A lone cysteine sat on a helix in the middle of this binding site, with hydrophobic side chains around it and the edge of a strand nearby. It belonged to the target, a nucleotidyltransferase-like protein from Betaproteobacteria, and the binder was a nanobody. Every structure and binding effect described here was computed, not measured.

Target sequence: MTEFHTLYLPEKYAEQVRDLLQKHIPEAEVWAYGSRVRGDFYDASDLDLVARFPSTKKRDVFRLCAMAEAFQESNLPIIVQIIDWDGIPNSFREEILAKYVVVQKGAGDAMD

Starting nanobody: QVQLQESGGGLVQAGGSLRLSCAASGRISSSYSIAWFRQTPGKEREFVAAISGSGRLRLYADSVKGRLTISRGNAKNTVSLQMNVLKPDDTAVYYCAAIRVRSGKREEYWGQGTQVTVSS

Predicted complex (target, then binder):
């Protein structure tokens, strides 16, 4: 039985983040980790996200930049950092796996 | 037209650090994202990191928290990529690009690249 973890982020901001992710990278499963999941955050703490893309699709950096522009227009009061799961070492993956919250499940079913 | 120039490349020993800079010579507004890519011979250019015009969204493709940091200078025309704990596998030509996507139209401007070589 997997414990559900809390994302410490006001719901109005969490909704904006989810909407932007769904619009721009709907294919990715996105997890939150870091201080806003562990509970040791400050008001200005970054929102740390990792994106897991289907293995059959190359990343379209231009669509990611369009998402970055959309985040800017949202007036979120915090920095959002998104890293690619495929580009991080296994030790960091293990750290994230220890405690995370699913923010978006993704539209693709090609996740291994 | 926006012209970009990378700087800060060079030879460094494994475990060392480098700070790459991307300087724009034209009018680069806060509406452009700056992205870093790298390329090794015989491979496709791969995404490394990007920062939005305001700096509020930062994207990392090949990072460990604390290993790579992308930032935007106060002068607005410079973006830096701090790379720590460098490994021989980080050896590549690093390119910066200014990217804007508006109403489906894509603008992209590329620098000439700067060589990073990490020796064992």
């Amino acid at each position: 039985m997997t414990e559900f973890h809390t994302l410490y982020l006001p719901e109005k901001y969490a909704e904006q983040v989810r909407d932007l992710l769904q619009k721009h990278i709907p294919e990715a499963e996105v997890w939150a980790y870091g201080s806003r999941v562990r509970g040791d955050f400050y008001d200005a703490s970054d929102l740390d996200l990792v994106a897991r893309f289907p293995s059959t699709k190359k990343r379209d950096v231009f669509r990611l930049c369009a998402m970055a522009e959309a985040f800017q227009e949202s007036n979120l009061p915090i920095i959002v950092q998104i890293i690619d799961w495929d580009g991080i070492p296994n030790s960091f993956r293990e750290e994230i796996l220890a405690k995370y919250v699913v923010v978006q499940k993704g539209a693709g079913d090609a996740m291994d | 037209q926006v012209q970009l120039q990378e700087s800060g490349g060079g030879l460094v020993q494994a475990g060392g650090s480098l700070r790459l800079s991307c300087a724009a010579s034209g009018r680069i507004s806060s509406s452009y994202s700056i992205a870093w890519f790298r390329q090794t011979p015989g491979k496709e250019r791969e995404f490394v990191a990007a920062i939005s015009g305001s700096g509020r969204l930062r994207l990392y493709a090949d990072s460990v928290k604390g290993r790579l940091t992308i930032s935007r200078g106060n002068a607005k025309n410079t973006v830096s990529l701090q790379m720590n704990v460098l490994k021989p596998d980080d050896t590549a030509v690093y390119y910066c690009a200014a990217i804007r996507v508006r109403s489906g139209k894509r603008e992209e401007y590329w620098g000439q690249g700067t060589q990073v070589t990490v020796s064992s």

Numbering ran sequentially along each chain, without an antibody scheme. The cysteine, target C65, lay against binder S33 in CDR1 and I99 in CDR3. CDR3 also gathered around target F62, while CDR2 paired its backbone with the target strand at V80 and I82. Each step modified the best design so far, and only improvements were carried forward.

## Step 1: S33D/L59S

S33D/L59S was predicted to be damaging. Binder S33 had rested on target C65, and binder L59 on target L64 and I82. The variant could not be placed reliably, but a new charge and a lost leucine both seemed poor matches for these nonpolar surfaces.

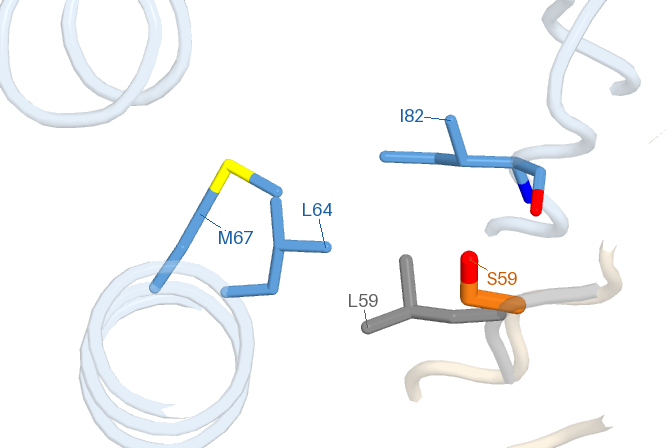
L59S overlaid on the earlier pose, with the old side chain gray, the new one orange, and target L64, M67 and I82 blue. The close-ups each come from a single predicted structure, whose polar contacts are dashed; the discussion ignores those that don't recur across predictions.

## Step 2: G55S/V101W

G55S/V101W came out behind in the prediction. Binder G55 had grazed target I79, while binder V101 lay against target F62 and A66. No dependable pose emerged; tryptophan may have been too bulky, or the CDR2 turn may have needed glycine.

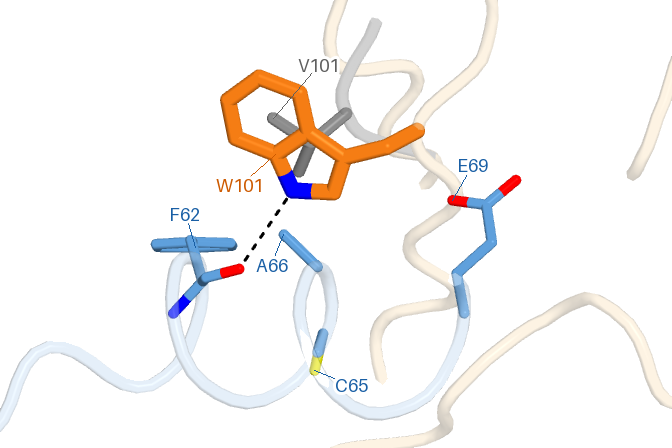
V101W beside target F62, C65, A66 and E69.

## Step 3: S30T/R56N

S30T/R56N was predicted to bind much more tightly, and both substitutions were kept. In a shifted pose, binder T30 made a backbone hydrogen bond to target Q72, while binder S54 lost its own. Binder N56 packed against and hydrogen-bonded to target Q81, and its backbone pairing moved from target V80 to I82. Neither substitution could be credited alone.

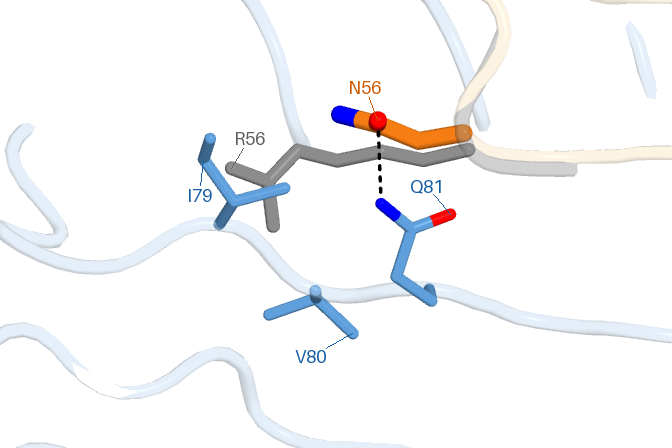
R56N near target I79, V80 and Q81, with the old binder overlaid on the new pose.

## Step 4: S54G/I99V

The predicted effect of S54G/I99V was negative. Binder position 54 had no stable contact before or after, and V99 met target F62 and C65 as isoleucine had. The contacts left the loss unexplained.

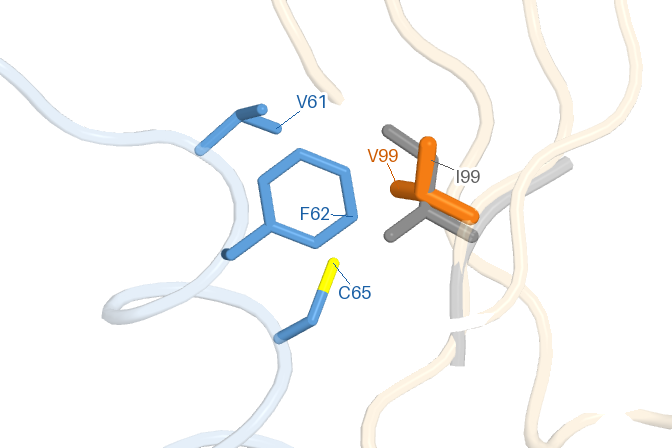
I99V beside target V61, F62 and C65.

## Step 5: L57V/R106Y

L57V/R106Y was expected to hurt badly. Binder L57 had nestled among target L64, M67, A68 and I82, and binder R106 against target F62. Valine perhaps reached too little of that hydrophobic patch, though the variant's pose was uncertain and tyrosine could also have contributed.

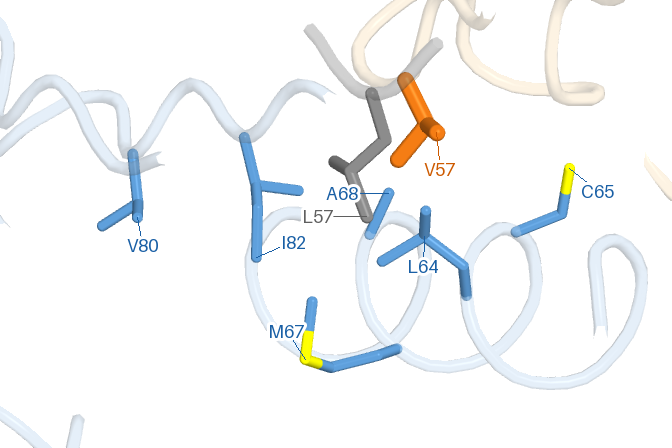
L57V among target L64, M67, A68, V80 and I82.

## Step 6: S54G/N56R

S54G/N56R came out ahead in the prediction and was carried forward. The pose shifted, and binder R56 traded the asparagine's contacts with target Q81 for hydrogen bonds to the backbone of target F71, Q72, S74 and L76. Arginine plausibly suited this helix end, where free carbonyls can accept its hydrogens. Binder G54 and S52 also gained hydrogen bonds to target Q72, and binder F37 met target V61.

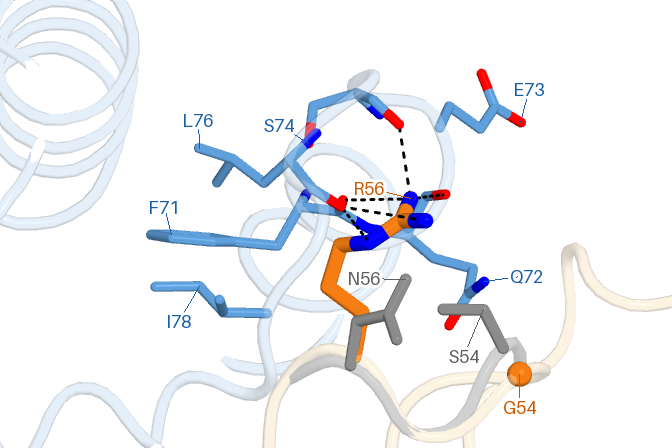
S54G/N56R near target F71, Q72, S74 and L76, with the old binder overlaid on the new pose.

## Step 7: G53R/L57F

G53R/L57F was predicted to bind more weakly. Binder R53 gained salt bridges to target E69 and E73, and binder F57 kept the leucine's partners. However, binder S33 lost target C65 and binder R56 lost target F71, suggesting that added bulk disturbed the neighbors.

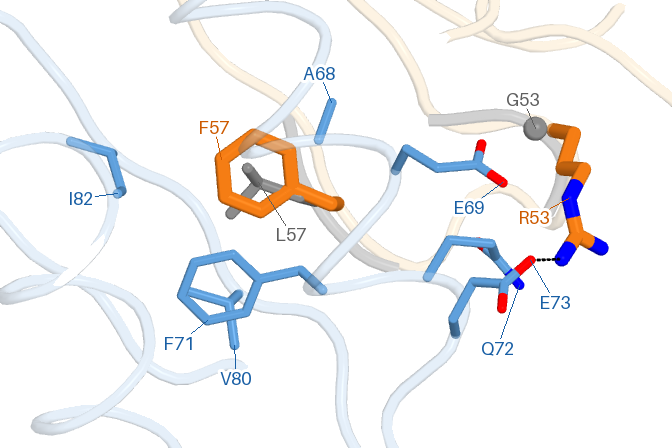
G53R/L57F with target E69, F71, E73, V80 and I82.

## Step 8: S33F/R102S

The prediction put S33F/R102S behind. Binder F33 extended from target C65 to L64 and A68, but replacing binder R102 removed salt bridges to target E69 and E73. The added packing may not have repaid that loss, and binder F47 and V101 each lost a partner too.

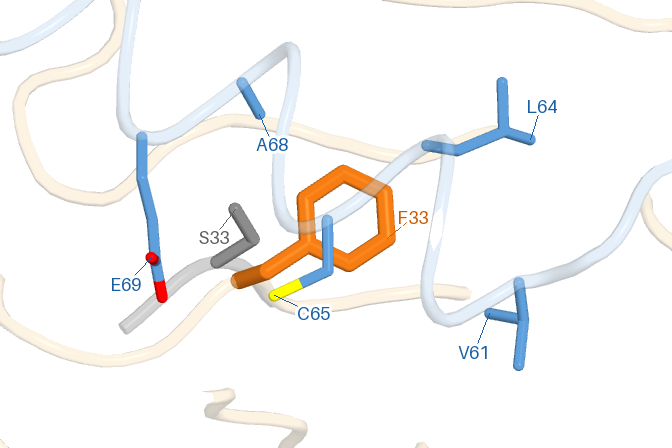
S33F beside target L64, C65 and A68.

## Step 9: S31A/G53D

S31A/G53D was predicted to be tolerated, with no gain, and was not kept. Binder position 31 lost a faint contact with target E69, and binder D53 only brushed target Q72, as glycine had. Both seemed peripheral in this pose.

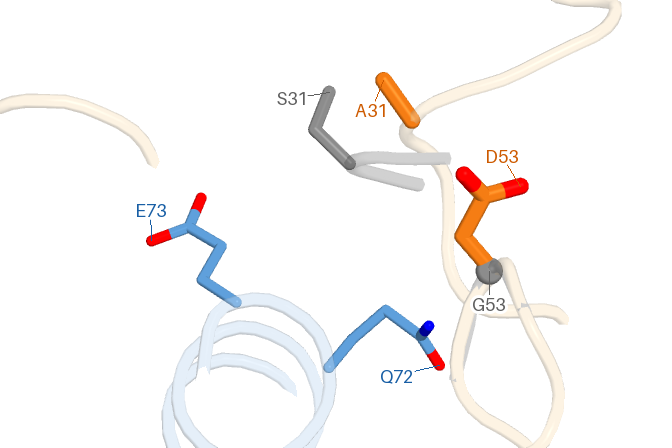
S31A/G53D near target Q72 and E73.

## Step 10: S103G/R106P

S103G/R106P was predicted to be advantageous and became the best design so far. Binder position 103 still lacked a stable contact, and P106 touched target F62 less than arginine had. Yet binder R102 gained packing on target A66 and E69 and a backbone hydrogen bond to E69. Glycine and proline may have acted indirectly, by reshaping CDR3.

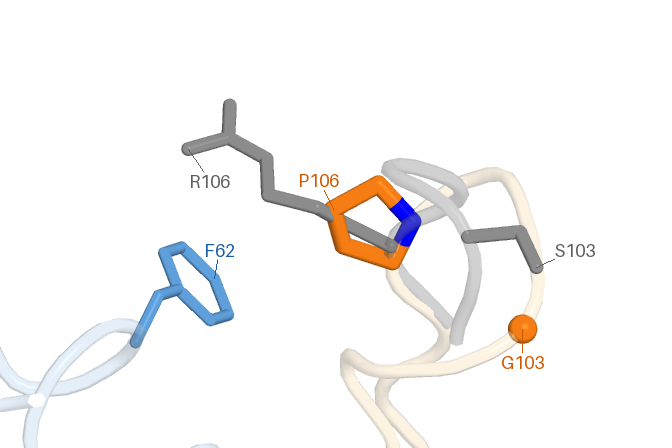
S103G/R106P with target F62.

## Step 11: L57F/R58V

The predicted effect of L57F/R58V was strongly negative. Binder F57 lost target F71 and V80 while gaining L64, and the backbone pairing of binder position 58 slid from target V80 and I82 to I82 and D84. Binder S52 left target A68 and Q72, so the shifted pose apparently cost CDR2 part of its hold on the helix.

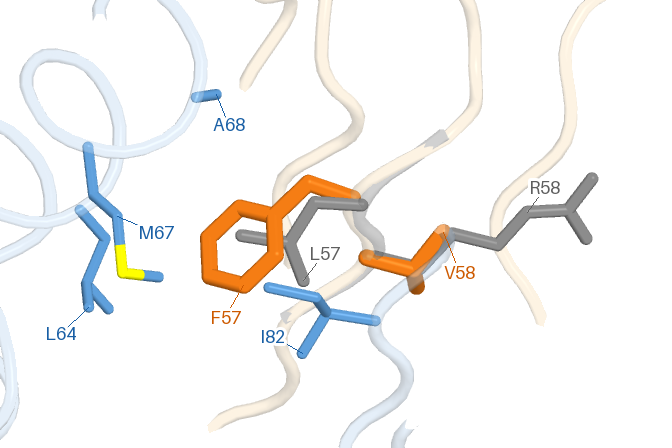
L57F/R58V near target L64, M67, A68 and I82, with the old binder overlaid on the new pose.

## Step 12: S31Q/R58K

S31Q/R58K left predicted binding about level and was not adopted. Binder Q31 remained at the margin of target E69. Binder K58 preserved the backbone pairing and the contact with target I79, adding Q81, so one long, basic side chain seemed able to replace another.

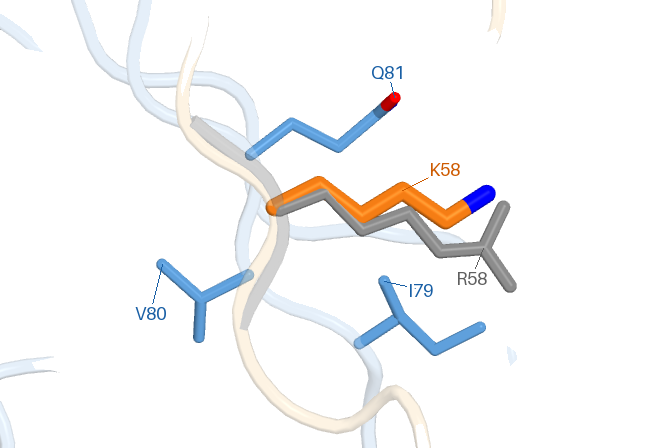
R58K along target I79, V80 and Q81.

## Step 13: S52N/R56L

S52N/R56L was predicted to be severely damaging. Binder S52 had hydrogen-bonded to target Q72, and binder R56 to the backbone around the helix end. Leucine's side chain cannot donate such bonds, a plausible cause, although no trustworthy pose was available to confirm it.

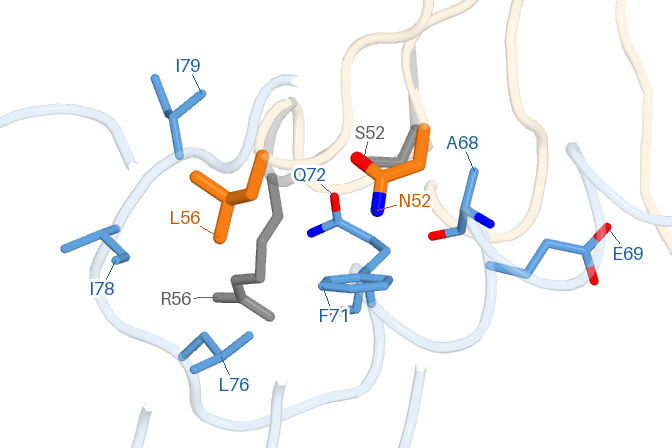
S52N/R56L overlaid on the earlier pose, near target A68, F71, Q72 and L76.

## Step 14: R58H/P106R

R58H/P106R came out far behind in the prediction. Binder H58 kept the arginine's contacts, and binder R106 returned to target F62. Binder R102, however, lost exactly the contacts it had gained in step 10. This supported a loop-shaping role for proline without excluding a cost from histidine.

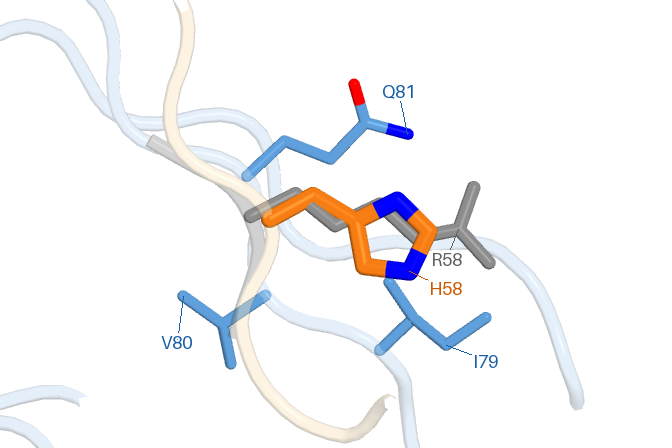
R58H along target I79, V80 and Q81.

## Step 15: T30S/G53S

T30S/G53S was predicted to bind far more weakly. Binder position 30 lost its light touch on target Q72, while binder S53 hydrogen-bonded to target E69. The nanobody adopted a different pose, which may have cost more than the new bonds offered.

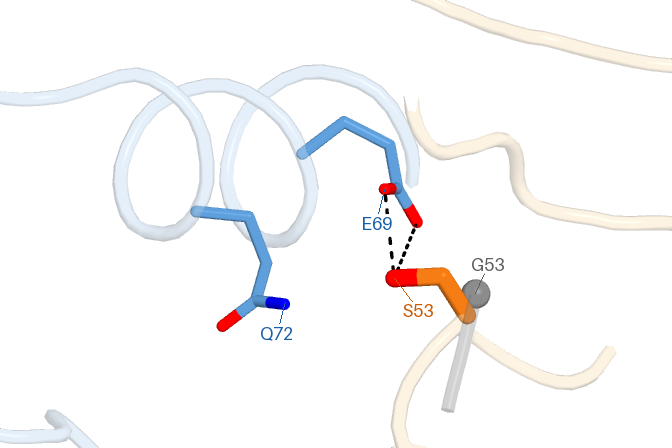
G53S near target E69 and Q72, with the old binder overlaid on the new pose.

## Step 16: S31G/S33D

S31G/S33D was expected to hurt greatly. Binder position 31 lost its faint contact, and position 33 moved from target C65 to E69, bringing negative charges together. Repulsion was a likely contributor, consistent with the setback in step 1, which also included S33D.

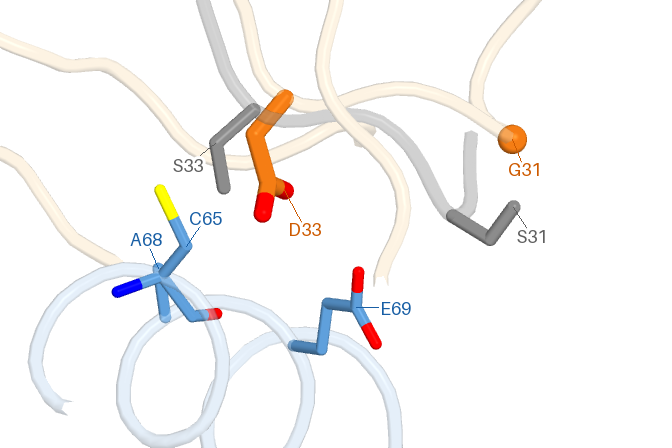
S31G/S33D beside target C65, A68 and E69.

## Step 17: R56Q/E108I

R56Q/E108I had a large negative predicted effect. Of the arginine's side-chain bonds to the target backbone, binder Q56 kept only the one to L76. Binder I108 settled against target F62, but binder S52 lost target Q72, and the salt bridge from binder E44 to target K58 disappeared. Shorter, neutral glutamine seemed a weak stand-in at the helix end.

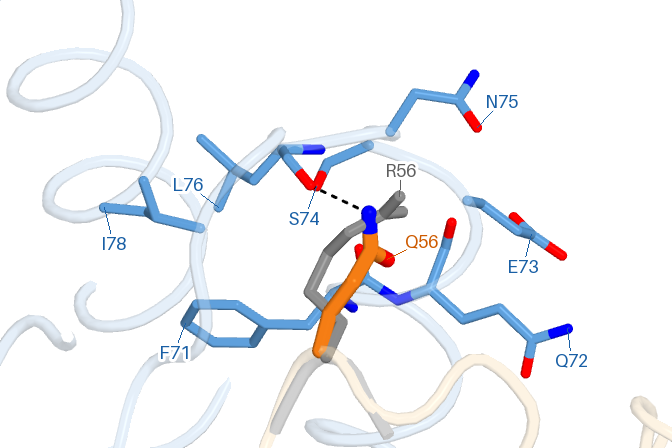
R56Q near target F71, Q72, S74 and L76.

## Step 18: G55D/K105R

G55D/K105R fell behind in the prediction. Binder D55 retained the backbone hydrogen bond to target Q72, and binder position 105 still had no lasting contact. Binder R56 lost its bond to the backbone of target Q72, perhaps because replacing glycine strained the turn.

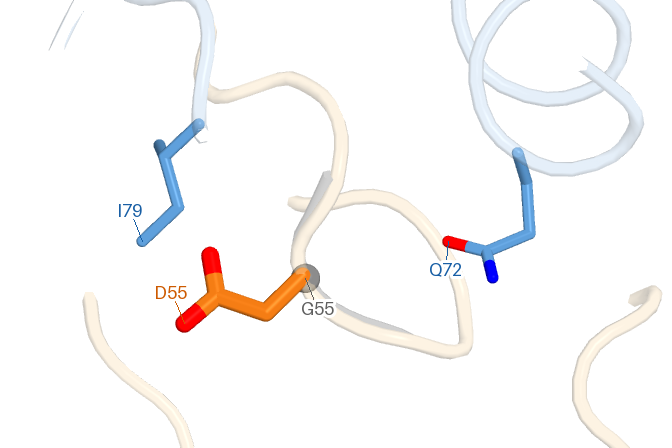
G55D with target Q72 and I79.

## Step 19: S52V/L59V

S52V/L59V was predicted to be highly damaging. Lacking a hydroxyl, binder V52 left target A68 and Q72 for L64, while binder V59 exchanged target I82 for R59 and D84. In the shifted pose, binder G54 and G55 also lost their bonds to target Q72, which probably added to the cost.

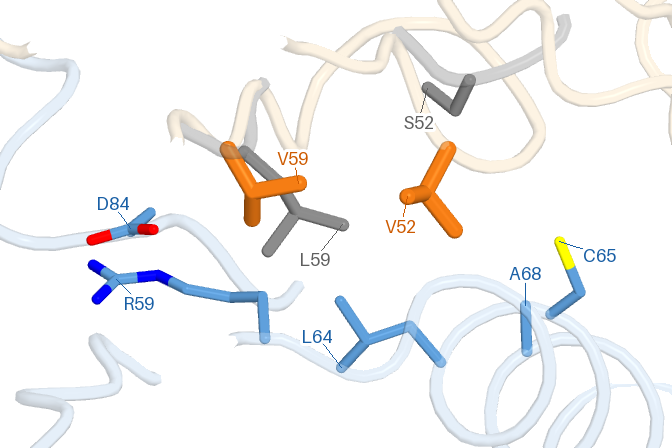
S52V/L59V near target R59, L64, A68 and D84, with the old binder overlaid on the new pose.

## The resulting design

The best design overall came from step 10 and was predicted to bind much more tightly than the start. It carried S30T/S54G/S103G/R106P, with binder R56 replaced and then restored.

Final nanobody: QVQLQESGGGLVQAGGSLRLSCAASGRISTSYSIAWFRQTPGKEREFVAAISGGGRLRLYADSVKGRLTISRGNAKNTVSLQMNVLKPDDTAVYYCAAIRVRGGKPEEYWGQGTQVTVSS

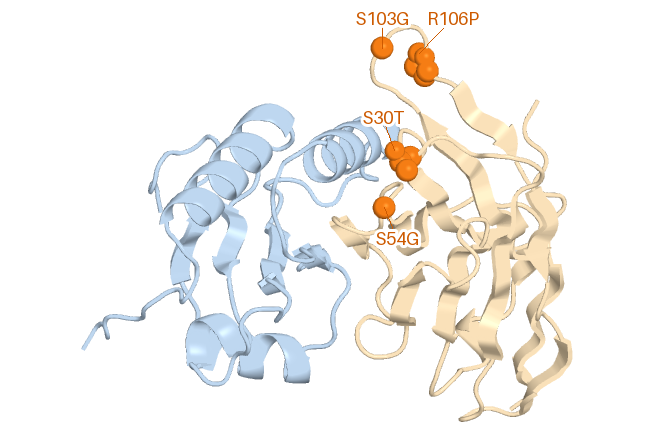
The final complex, with the target pale blue, the binder pale orange and side chains that differ from the start as orange spheres.

## What the predictions favored

Because substitutions came in pairs, preferences at single positions remained inferences. The predictions favored a CDR2 that engaged both helix and strand. On the binder, this meant a small hydrogen-bonding S52, glycines at 53 to 55 near target Q72, and, in the final pose, R56 reaching the backbone at the helix end. Binder leucines 57 and 59 covered the hydrophobic patch around target I82, while arginine or lysine at binder position 58 accompanied the strand pairing.

In CDR3, the favored arrangement put aliphatic I99 and V101 against target F62, C65 and A66, and basic R102 near target E69 and E73, with binder G103 and P106 probably shaping the loop. Framework F37 and F47 covered target V61, and framework E44 paired with target K58.

The predictions argued against aspartate at binder position 33, resizing the aliphatic residues at 57, 59, 99 and 101, and gaining new contacts at the expense of the hydrogen bonds around target Q72.